Client: The target is the molybdopterin synthase catalytic subunit from a Phycisphaerae bacterium: MTIEPVIDVGLERRPVMLLTRAHSAGAGAECSFLGITRPEEHPEHGELICLEYEAHEPMAQQELRSIAEFAAERWSLLSVRLHHALGRVPVGQASVVIQVHSRHRAESFEACRWLIDELKSRVPIWKQECWERSSSWKSGVPLQTTPDSTDCQT

The starting nanobody, numbered sequentially, is: QVQLVESGGGLVQAGGSLRLSCAASGITSSIGKMGWYRQAPGKERELVAGIIIVTGSTYYADSVKGRFTISRDNAKNTVYLQMNSLKPEDTAVYYCAANDIRDGYKTYWGQGTQVTVSS

Consultant: Every structure and binding effect here is a computer prediction, not a measurement.

Client: What does Y59E/A97L do? The binder's Y59, in CDR2, packs against the target's H56, M59 and P124 and hydrogen-bonds to W126, which A97 in CDR3 also touches.

Consultant: This mutant is predicted to bind far more weakly, with no reliable pose. Putting a charge in place of the ring, or crowding W126 with leucine, could each be responsible. The starting design remains our template, the best so far.

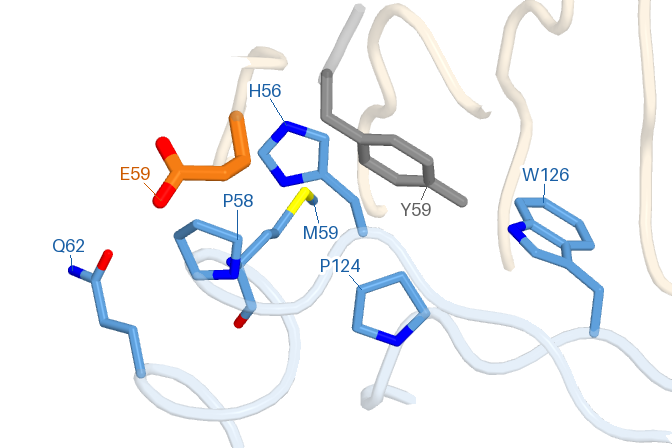
Y59E near target H56, M59, P124 and W126, with the old side chain gray, the new one orange and target residues blue. Only one of the repeated predictions is pictured each time, with dashes for its possible hydrogen bonds; the discussion ignores those that don't recur across predictions.

Client: And I52D/Y105N? I52 in CDR2 rests on the target's R122, and Y105 in CDR3 on K120 and K127.

Consultant: It scores far below the template, and its placement is uncertain. Both changes put small polar groups where larger side chains probably cover the greasy stems of those basic residues.

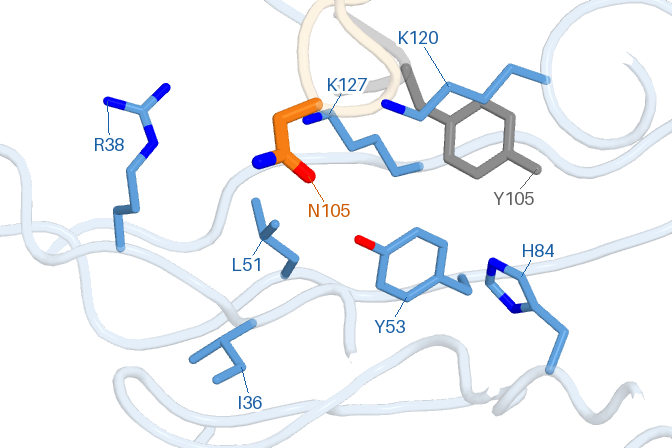
Y105N laid onto the earlier pose, near target L51, Y53, K120 and K127.

Client: What about V54G/Y108L? V54 in CDR2 grazes the target's S121 and R122, and Y108 in CDR3 grazes K138.

Consultant: It scores about level with the template, which stays. G54 has no steady contact, L108 brushes target S139, and binder R45 loses its salt bridge to target E54. Both changed positions seem peripheral.

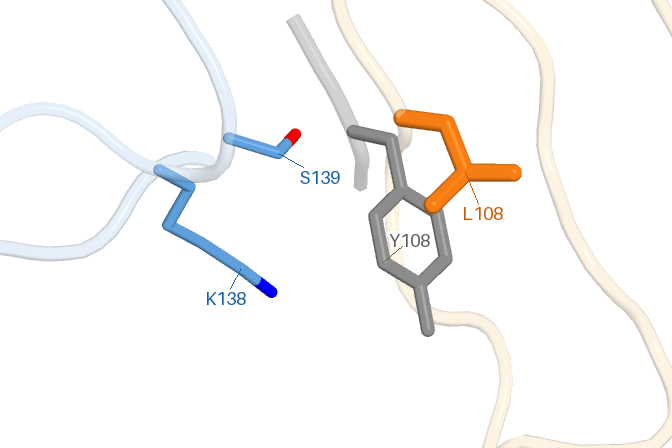
Y108L beside target K138 and S139.

Client: How does Y59W/Y108D fare? It replaces the ring on the target's H56, M59, P124 and W126, and the one skimming K138.

Consultant: We expect a weaker binder, and no dependable pose emerges. Tryptophan may fit the tyrosine's site poorly, though the aspartate could also contribute.

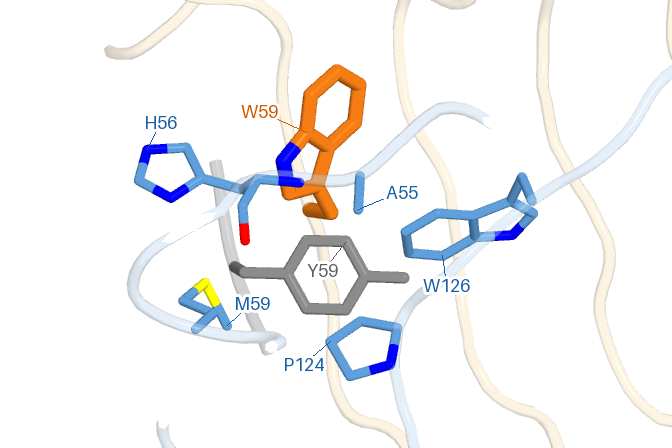
Y59W among target H56, M59, P124 and W126.

Client: What happens with G35V alone? That CDR1 glycine just reaches the target's W126.

Consultant: It is predicted to destabilize the complex greatly, leaving no trustworthy pose. Having no side chain here probably leaves room for W126.

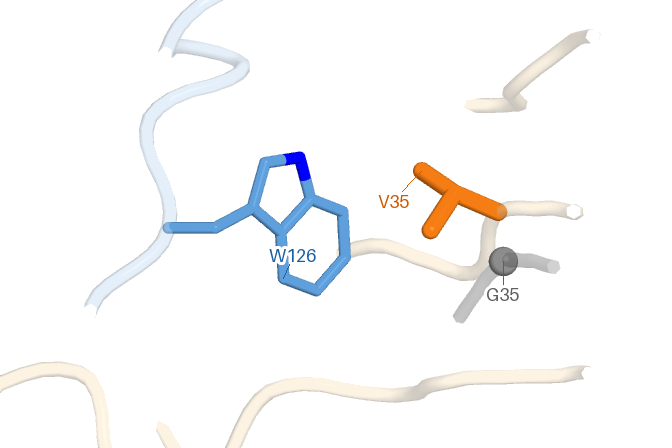
G35V next to target W126.

Client: And G32S/I101L? G32 in CDR1 brushes the target's S121, while I101 in CDR3 packs against K120 and S121.

Consultant: This one is predicted to bind more tightly and becomes the template. L101 keeps both contacts, and S32 lightly touches the same pair. Leucine may fit that helix better, but the contacts explain little and neither change is isolated.

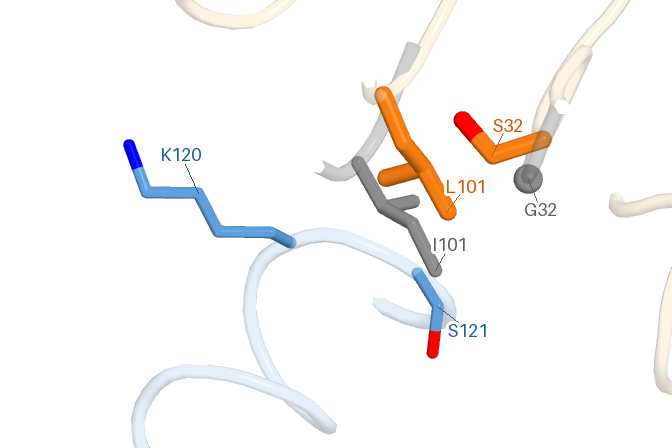
I101L and G32S beside target K120 and S121.

Client: What does Y59G do, removing the ring from the target's H56, M59, P124 and W126?

Consultant: The mutant scores below the template. Glycine only grazes H56 and W126, the pose shifts, and binder A97 leaves W126. As a lone change, it suggests that the tyrosine helps seat the nanobody.

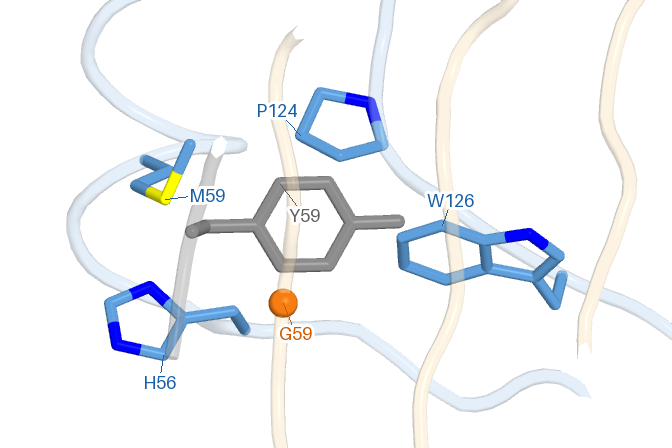
Y59G with target H56, M59, P124 and W126.

Client: How about N99M? This CDR3 asparagine lies against the target's W126.

Consultant: It is predicted to stabilize the complex, so we carry it forward. M99 still lies on W126, and a flexible nonpolar chain probably suits that ring better than an amide. As the pose adjusts, binder L47 reaches W126, Y37 packs against target W137, and Y105 hydrogen-bonds to the backbone of target K120.

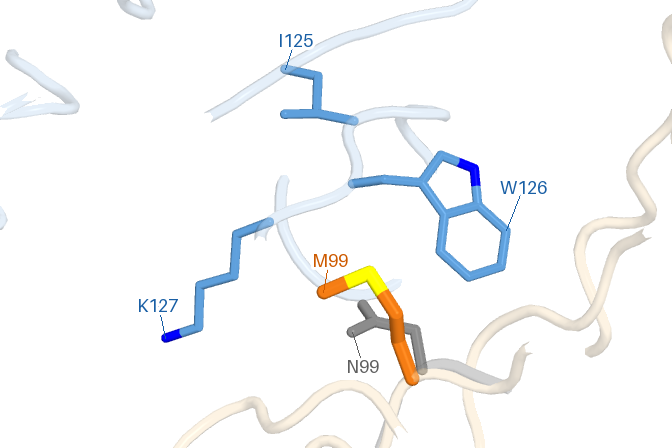
N99M near target I125, W126 and K127.

Client: And Y59L/Y105F? Y59 holds its usual site beside the target's W126, while Y105 packs against K120 and bonds to the backbones of K120 and K127.

Consultant: The expectation is a weaker binder. L59 touches A55, H56 and W126 without the hydrogen bond, and F105 trades K120 for L51 while keeping the K127 bond. The pose moves, separating binder Y37 from target E54 and W126. Losing either hydroxyl might contribute.

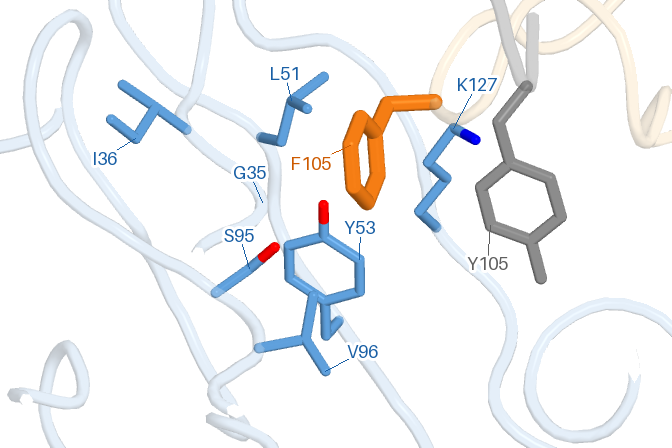
Y105F with the old binder laid onto the new pose, near target L51, Y53 and K127.

Client: What of S32E/I52Q? In the template, S32 rests on the target's S121, and I52 on R122 and P124.

Consultant: Predicted binding is much weaker. E32 stays on S121, and Q52 keeps R122 and bonds to the backbones of S121 and R122, but leaves P124. Binder Y37 again loses target E54 and W126 in a shifted pose. The new bonds apparently cannot repay the lost packing.

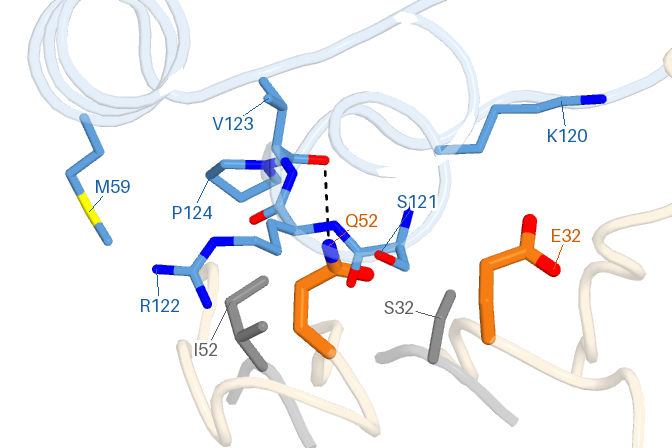
I52Q and S32E near target S121, R122 and P124.

Client: And V54N/G104N? V54 skims the target's S121 and R122, and G104 in CDR3 makes a backbone hydrogen bond to K127.

Consultant: This mutant scores far below the template. N54 touches as lightly as valine, but N104 loses the K127 bond and merely brushes target R38. Glycine may allow a loop shape that asparagine disturbs, although the pairing leaves that open.

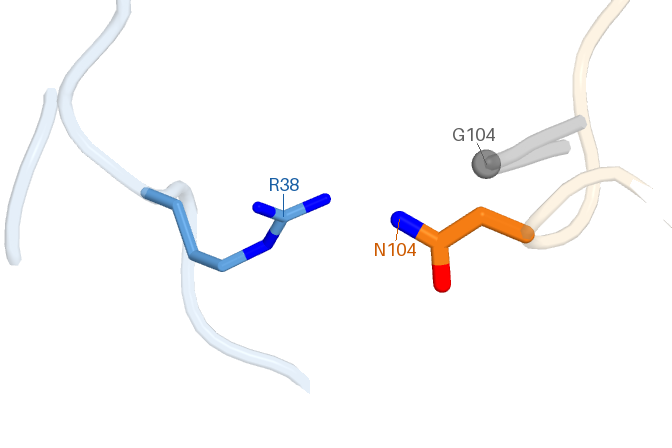
G104N near target R38.

Client: What does K33R/Y105F give? K33 in CDR1 lies on the target's W126 and bonds to the backbones of K120 and V123. Y105 also contacts K120, along with K127.

Consultant: It is predicted to bind more weakly. R33 keeps those contacts and adds a bond to the I125 backbone, while F105 keeps its packing and K127 bond but loses the bond to K120. The missing hydroxyl is a plausible cause, though arginine's bulk may matter too.

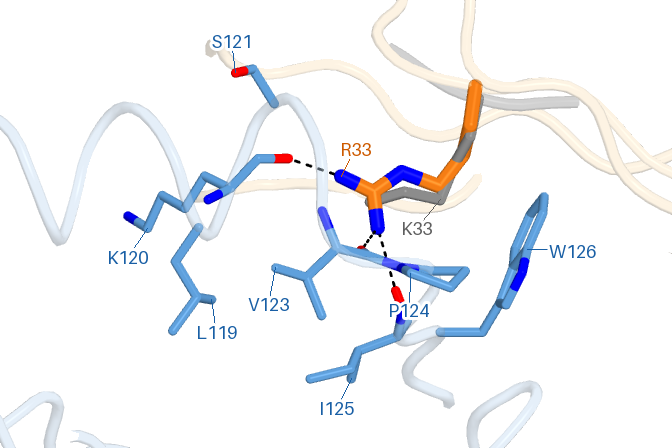
K33R among target K120, V123, I125 and W126.

Client: How does S32H/I52Y do, at the contacts with the target's S121, R122 and P124?

Consultant: It is expected to be a far weaker binder, with no convincing pose. One or both rings may be too bulky for this stretch of the target.

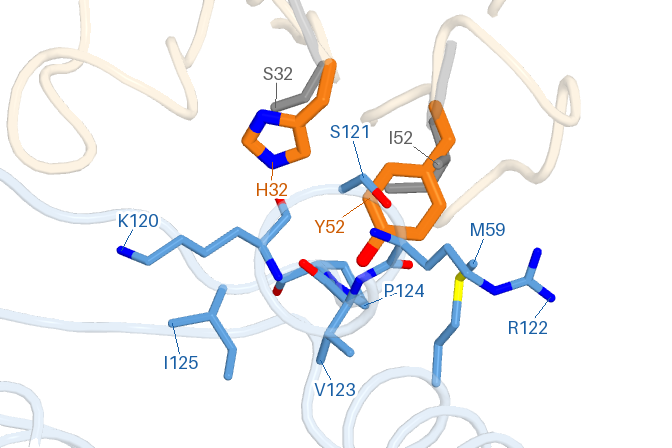
I52Y and S32H laid onto the earlier pose, near target S121, R122 and P124.

Client: And Y59S/G104H? That alters the tyrosine on the target's H56, M59, P124 and W126, and the glycine bonded to K127.

Consultant: The pair is predicted to destabilize the complex. S59 only grazes those four partners, whereas H104 keeps the K127 bond and packs against target K120. The pose shifts, and binder Y37 loses target E54. Losing the ring is a likely cause, as with Y59G.

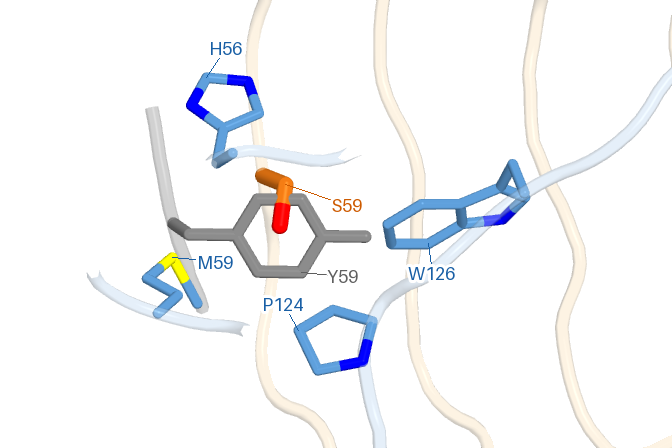
Y59S with target H56, M59, P124 and W126.

Client: What about D100S/Y105W? D100 in CDR3 has no steady target contact, while Y105 lies on K120 and bonds to the backbones of K120 and K127.

Consultant: This mutant scores above the template and replaces it. W105 keeps those contacts and extends onto target L119 and I125, while binder K33 switches a backbone bond from K120 to I125. The indole probably covers more nonpolar surface while still donating a hydrogen bond. S100 makes no steady contact, but removing the charge could also help.

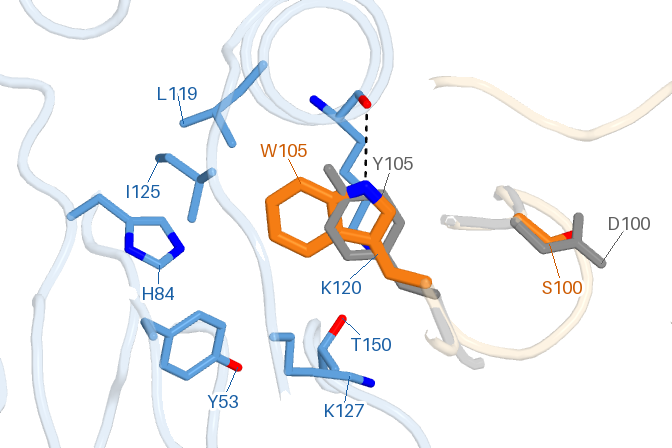
Y105W and D100S with target L119, K120, I125 and K127.

Client: Which design is best overall?

Consultant: The one carrying G32S/N99M/D100S/I101L/Y105W. It is predicted to bind far more tightly than the start, with a confidently modelled interface: QVQLVESGGGLVQAGGSLRLSCAASGITSSISKMGWYRQAPGKERELVAGIIIVTGSTYYADSVKGRFTISRDNAKNTVYLQMNSLKPEDTAVYYCAAMSLRDGWKTYWGQGTQVTVSS

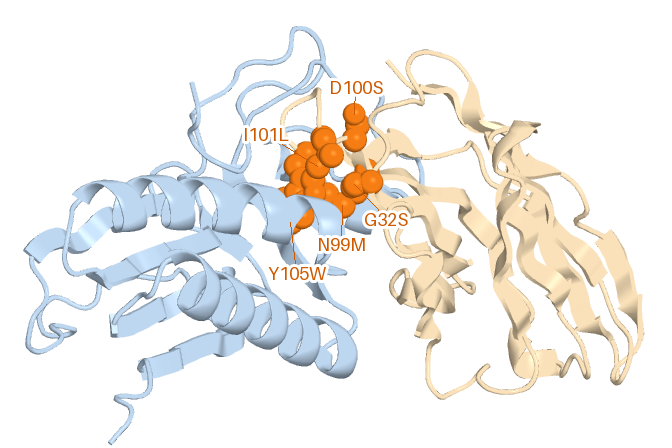
The final complex, with the target pale blue, the binder pale orange and side chains that differ from the start as orange spheres.

Client: So what does this target want from a binder?

Consultant: The predictions favor close packing around the target's W126, supplied by binder K33, Y37, L47, A97 and M99, with glycine at 35 leaving room. They favor tyrosine at 59, covering target H56, M59 and P124 and bonding to W126, and a compact nonpolar side chain at 52 against R122 and P124. Position 105 appears to suit a large aromatic hydrogen-bond donor against target L119, K120 and I125, with leucine at 101 also on K120.

The best model also holds hydrogen bonds from binder Y37 to target E54, from K33 to the I125 backbone, and from G104, W105 and T107 to K127. Positions 54 and 108 look more forgiving. The predictions argue against replacing Y59 or filling position 35. With less certainty, since these changes come in pairs, they also disfavor polar or bulky residues at 52, large ones at 32, side chains at 104, and phenylalanine or asparagine at 105.